# Shaping a helical minibinder against a Spo0A homolog

The target is a bacterial homolog of stage 0 sporulation protein A (Spo0A), possibly just one domain of it.

Target sequence: MEPVRVLVADDEAGLRQLVRLYLEKEGMIVGEAATGRQTLERLHQDKYDLLILDLMMPDGDGWTVCREVRREMDLPIIMLTARGEEMDRLLGFELGADDYVTKPFSPRELVARVKALLRRARNERARGNGYSFPA

Starting binder, 93 residues: SEEEEEEEEEEKEAAKENVKEAAEFIRELIDEIRELMKEGKSEETSKRIEQALEVLDFIKKRAIHFSLEELFEEIEELKEEIKELREEHRERQ

In silico complex, binder last:
């Protein structure tokens, strides 16, 4: 009934537009951010169902965003990372990221991961009123 | 090492497939842009043209980074086609 809202945070405009177009093809509403600061501004201005977050944004902005979001919100996060950045994945686990995708990636695969994560989040919300699954 | 060379070749092949996928998507977008122009949807037409050029710039940079020279001509042809649509759109304004 209500459309899904996804925020795409990546400093590379062409990649953002490619991802946005694929998500919109699935009927999602897409917000965009090019910096960590803009990402946090968007998240405070509007409600989103999922964040796609580029860890490769300059000056560690992606890590700052992830930390802030985990403190303030129950928002699913898919991190975009570079191949071979094992430390980024380990630190992302400690900061509570929900999924990782390495660049270069297929936009179709990214959309499938977005859908899967949103499905899990919806199921967990439905169960939370009086019953929870064990981890 | 041989493992590093295999990983590099796998990454190059993945990039090649991603660039091809995006190029096919741009061809679909060209058809959409033409339809939007026929329908007189000026603001949406401008937006799609800009989006297409940004995507094309991105995949060209990726093709250069991974030395996917076989894709350069196709990307440039798509760029020129979008630029022609942009000029046609401007003339209708």
């Amino acid at each position: 009934m209500e459309p899904v809202r996804v925020l795409v945070a990546d400093d590379e405009a062409g990649l953002r537009q490619l991802v946005r177009l694929y998500l919109e093809k699935e009927g999602m509403i897409v917000g965009e951010a090019a910096t960590g600061r803009q990402t946090l501004e968007r998240l405070h201005q509007d409600k989103y169902d999922l964040l796609i977050l580029d860890l490769m944004m300059p000056d560690g902005d992606g890590w700052t965003v992830c930390r802030e979001v985990r403190r303030e919100m129950d928002l699913p996060i898919i991190m975009l990372t570079a191949r071979g950045e094992e430390m980024d994945r380990l630190l992302g686990f400690e900061l509570g990221a929900d999924d990782y995708v390495t660049k270069p990636f297929s936009p179709r695969e990214l959309v499938a991961r977005v859908k899967a994560l949103l499905r899990r989040a919806r199921n967990e919300r439905a169960r939370g009123n009086g019953y929870s699954f064990p981890a | 090492s041989e493992e590093e060379e295999e990983e590099e070749e796998e990454e190059k092949e993945a990039a090649k497939e991603n660039v091809k996928e995006a190029a096919e998507f741009i061809r679909e977008l060209i058809d959409e842009i033409r339809e939007l122009m026929k329908e007189g949807k000026s603001e949406e037409t401008s937006k799609r043209i800009e989006q297409a050029l940004e995507v094309l710039d991105f995949i060209k940079k990726r093709a250069i980074h991974f030395s996917l020279e076989e894709l350069f001509e196709e990307i440039e042809e798509l760029k020129e086609e979008i630029k022609e649509l942009r000029e046609e759109h401007r003339e209708r304004q």

The target site combines a helical face, including Q17, L18, L21 and Y22, with loop residues E12, R83 and P104 to S106, and nearby R108. The binder meets it with two helices. Nothing here is measured: every structure and every effect on binding is computed.

Each step makes substitutions in the binder and compares the result with the running best, initially the starting design.

## Step 1: F58L

Due to F58L, the predicted interaction is severely undermined. F58, on binder helix 2, rests against the target's E12, G14 and L15; with leucine, no reliable pose emerges. Glycine leaves an open patch of backbone, which a flat ring probably covers better than a smaller, branched side chain.

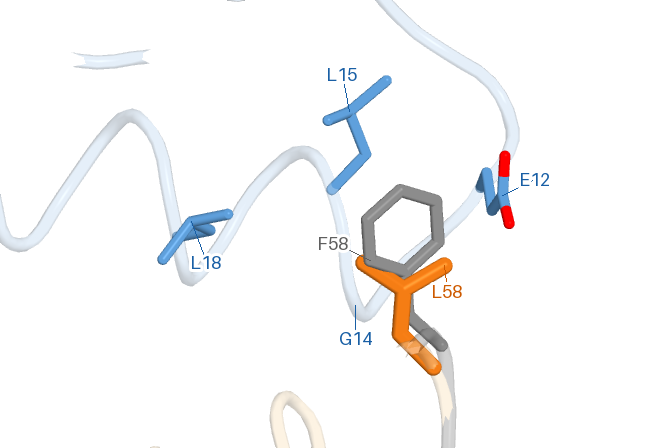
F58L beside target E12, G14, L15 and L18, with the old side chain gray, the new one orange and target residues blue. Only one of the repeated predictions is pictured each time, with dashes for its possible hydrogen bonds; the description keeps to bonds found in a majority of the models.

## Step 2: E11L

Checked in silico, E11L looks like a downgrade. E11, on binder helix 1, only grazes the target's R83 and P104, yet the variant's placement is uncertain. Losing a negative charge near the arginine may matter, though such faint contacts settle little.

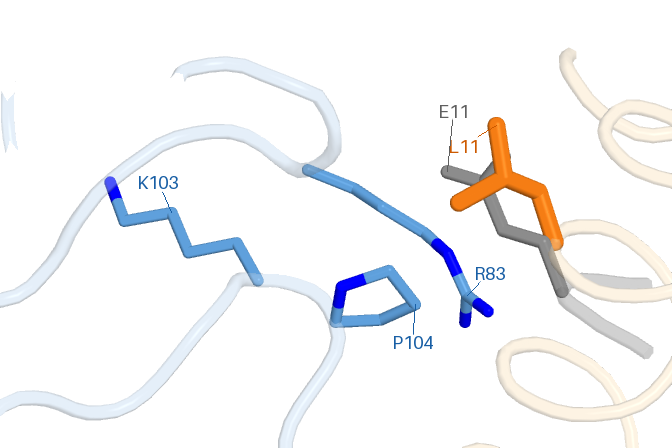
E11L near target R83, K103 and P104.

## Step 3: A15R

A15R yields a binder predicted to grip far less firmly. The helix 1 alanine just brushes the target's P104, and the arginine version finds no convincing fit. A long, charged side chain may be hard to accommodate beside that proline.

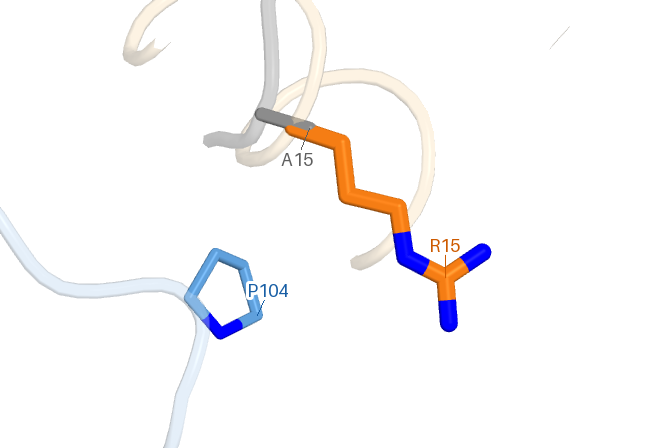
A15R next to target P104.

## Step 4: E21K + E54S

With E21K + E54S, predicted binding deteriorates sharply, leaving no dependable pose. On helix 1, binder E21 hydrogen-bonds to the target's S106 and forms a salt bridge with its R108. On helix 2, E54 leans on target Q17. Lysine would put like charges together, a plausible culprit, but the serine could contribute too.

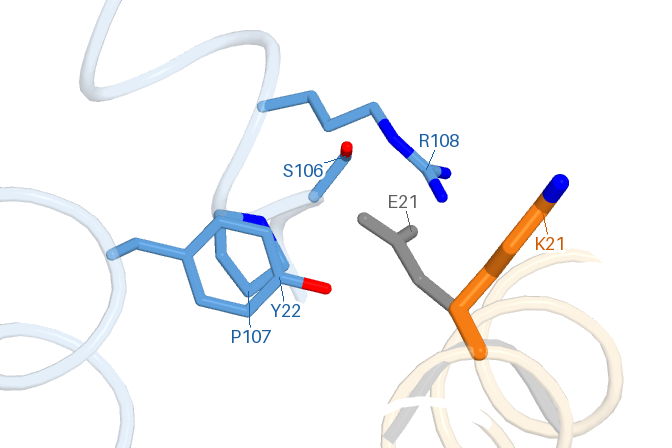
E21K laid onto the earlier design's pose, with target Y22, S106, P107 and R108.

## Step 5: F58R

Put simply, F58R is expected to make the binder stick much less tightly. The ring's contacts with target E12, G14 and L15 give way to an unresolved arrangement. Arginine could in principle pair with E12, but that apparently cannot replace aromatic packing.

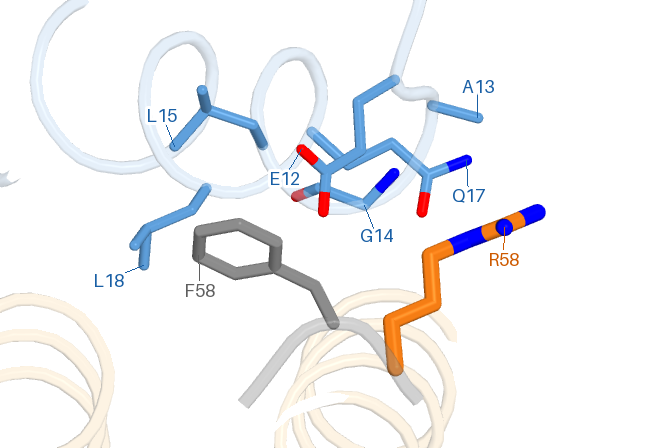
F58R among target E12, A13, G14, L15, Q17 and L18.

## Step 6: F66N

For F66N, predicted affinity worsens. This helix 2 phenylalanine has only a glancing contact with the target's P104, but with asparagine the complex is poorly defined. A small polar group may be a poor neighbor for the nonpolar proline ring.

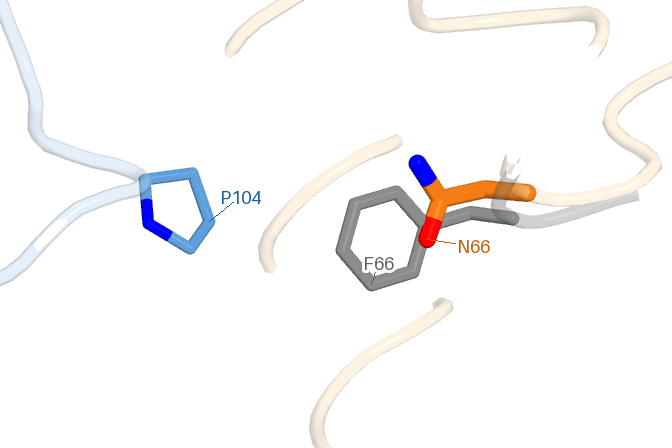
F66N near target P104.

## Step 7: E21Q + E28D

Due to E21Q + E28D, the modelled interaction is badly weakened, with no trustworthy pose. Glutamine keeps the size of binder E21 but lacks the charge that pairs with target R108. Aspartate shortens E28, a helix 1 residue that hardly reaches target K25. The salt bridge is the likelier loss, though the effects cannot be separated.

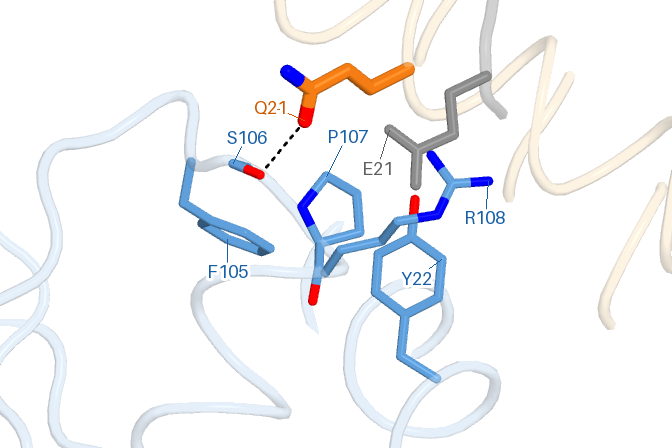
E21Q with target Y22, F105, S106, P107 and R108.

## Step 8: E54V

In silico, E54V looks like a step down. The glutamate lies against the target's Q17, whereas the valine variant has no clear docking position. Valine branches close to the backbone and is less suited to helices, which may explain the cost.

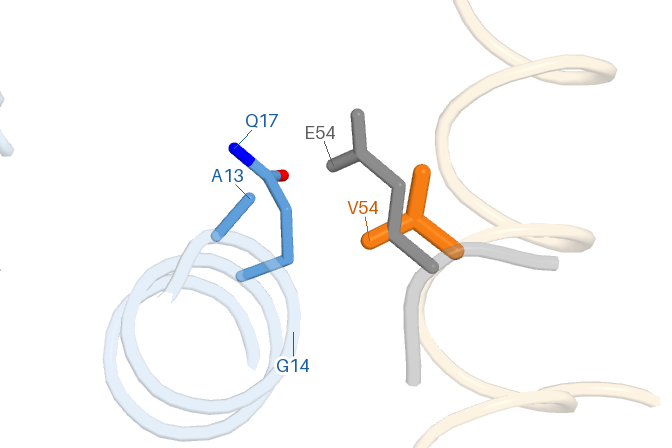
E54V beside target A13, G14 and Q17.

## Step 9: E7L + E54A + F58Y

E7L + E54A + F58Y yields a binder predicted to grip more firmly, and it becomes the running best. Binder Y58 keeps the ring's contacts with target E12, G14 and L15. A54 trades glutamate's packing on target Q17 for light contact with Q17 and G14. On helix 1, L7 skims target R83, where E7 had no lasting contact. Binder K61 also gains a salt bridge with target E12.

No single substitution can take the credit, but the result fits a preference for an aromatic at 58 and shows that glutamate at 54 is dispensable in this combination.

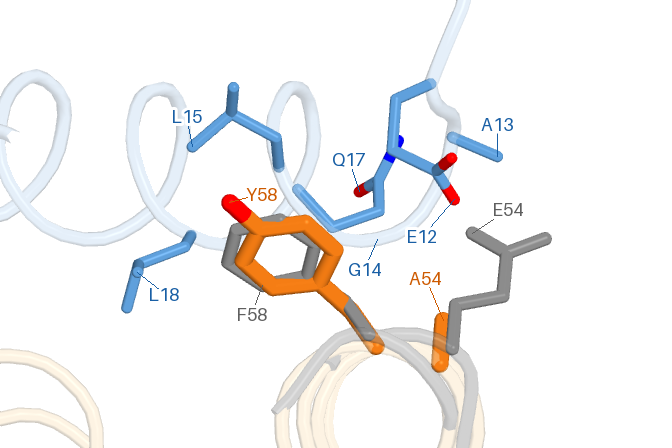
F58Y and E54A with target E12, A13, G14, L15, Q17 and L18.

## Step 10: E21F + A22N

With E21F + A22N, computed binding falls steeply and the pose becomes unreliable. Phenylalanine can supply neither the hydrogen bond nor the salt bridge that binder E21 makes with target S106 and R108. Next door, polar asparagine replaces an alanine nestled against the target's L18. Either change could hurt.

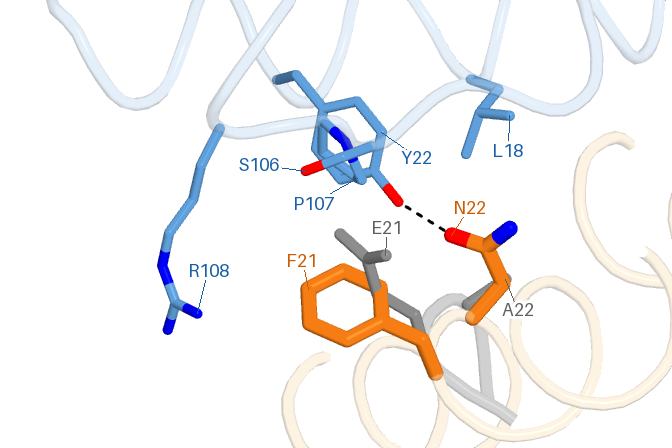
E21F and A22N with target L18, Y22, S106, P107 and R108.

## Step 11: A14E

Simply put, A14E should make the binder stick more tightly, according to the prediction, and it is carried forward. The helix 1 alanine scarcely meets the target's P104. Glutamate reaches target R83 and forms a salt bridge, the likely source of the gain.

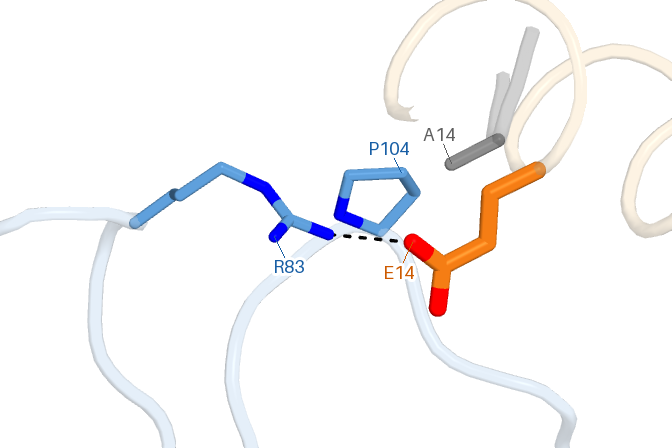
A14E near target R83 and P104.

## Step 12: N18A

For N18A, predicted affinity improves, giving a new running best. The helix 1 asparagine lies against the target's F105 and hydrogen-bonds to its backbone; alanine only brushes F105 and S106. Meanwhile, binder E21 gains contact with target P107. A smaller, helix-friendly residue may let the helix settle better, outweighing the lost hydrogen bond.

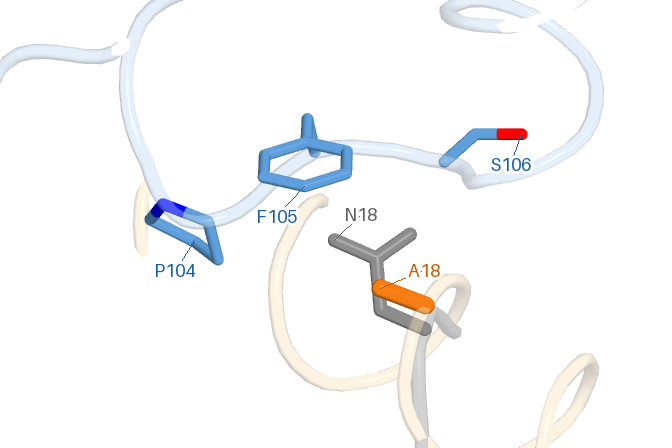
N18A beside target P104, F105 and S106.

## Step 13: F66I

With F66I, the predicted interaction is essentially undisturbed, and the running best keeps F66. Isoleucine gives up the ring's packing on target P104, and the bridge from binder K61 to target E12 disappears. In exchange, binder A18 and L29 settle against target F105 and L21, respectively. Alongside step 6, this suggests that position 66 tolerates a nonpolar replacement better than a polar one.

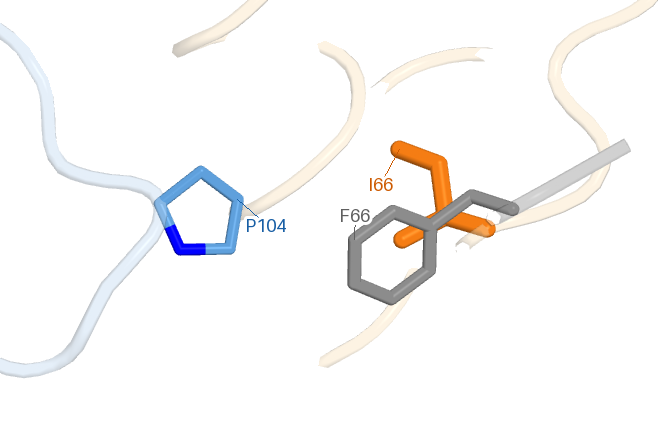
F66I near target P104.

## Step 14: A15D + F25D

Checked in silico, A15D + F25D looks like a major downgrade. Binder A15 now sits against target P104, and aspartate loosens that contact. On the same helix, F25 spans target L21, Y22 and K25; D25 hydrogen-bonds to Y22 and forms a salt bridge with K25, but abandons L21.

Elsewhere, binder R48 gains a bridge to target E24, while binder E14 loses its bridge to R83 and A22 leaves target L18. The new polar pairings apparently cannot repay the disrupted packing, though the blame cannot be divided between the substitutions.

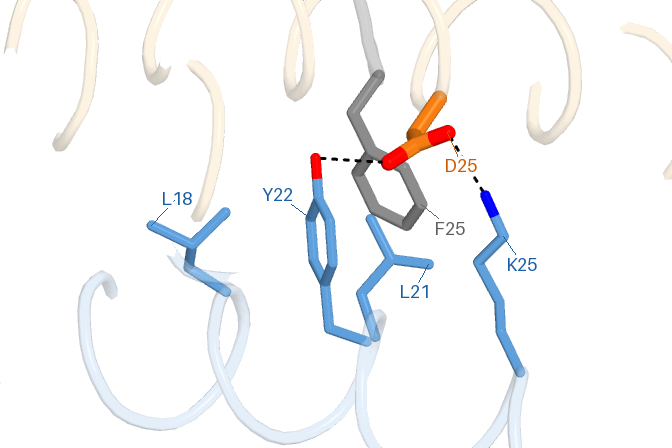
F25D with target L18, L21, Y22 and K25.

## Step 15: E28G + L29A

E28G + L29A yields a binder expected to hold on much less firmly. In the running best, E28 forms a salt bridge with target K25 and L29 grazes target L21. Neither replacement keeps a steady contact, and binder Q51 loses its packing on target Q17. Glycine may also destabilize helix 1.

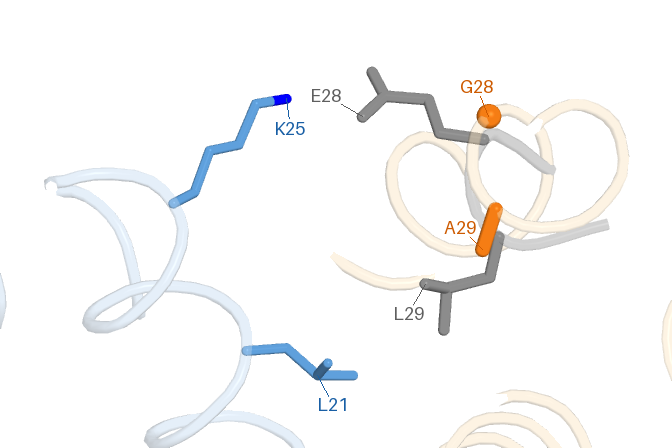
E28G and L29A near target L21 and K25.

## Step 16: A22I + R62Q

With A22I + R62Q, predicted binding improves, and both are kept. Binder I22 retains alanine's contact with target L18 and extends to P107. On helix 2, Q62 rests on target P104, whereas R62 has no stable contact in the running best. Binder A18 also gains packing on target P104 and F105, and F66 on R83. The pair seems to fill out the interface, though neither substitution is tested alone.

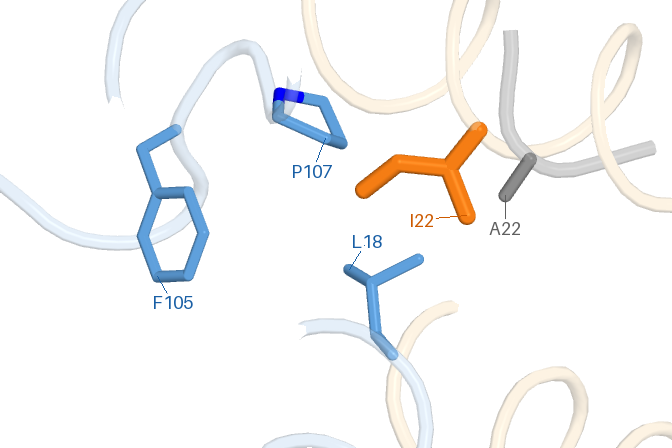
A22I with target L18, F105 and P107.

## The resulting binder

The best design overall carries E7L + A14E + N18A + A22I + E54A + F58Y + R62Q. It is predicted to bind far better than the start, with a confidently modelled interface.

Final sequence: SEEEEELEEEEKEEAKEAVKEIAEFIRELIDEIRELMKEGKSEETSKRIEQALAVLDYIKKQAIHFSLEELFEEIEELKEEIKELREEHRERQ

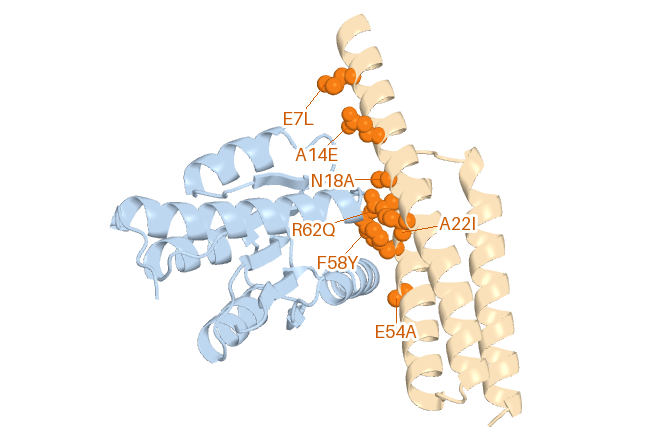
The whole final complex, with the target pale blue, the binder pale orange and side chains that differ from the start as orange spheres.

## What this target wants

The predictions favor a nonpolar center. That means an aromatic at binder position 58 over target G14 and L15, and F25, I22 and V55 covering the target's L18, L21 and Y22 between them. Near target P104, they favor small residues at binder 15 and 18 and a nonpolar one at 66, with V19 and Q62 adding contact.

Around that center, the favored design matches charges: binder E14 with target R83, E21 with R108, and K61 with E12. Binder Q51 adds a hydrogen bond to target Q17.

The predictions argue against leucine or arginine at binder 58, arginine at 15, leucine at 11, valine at 54 and asparagine at 66. They also disfavor replacing E21, putting aspartates at 15 and 25, and trimming E28 and L29, although that evidence comes only from paired substitutions.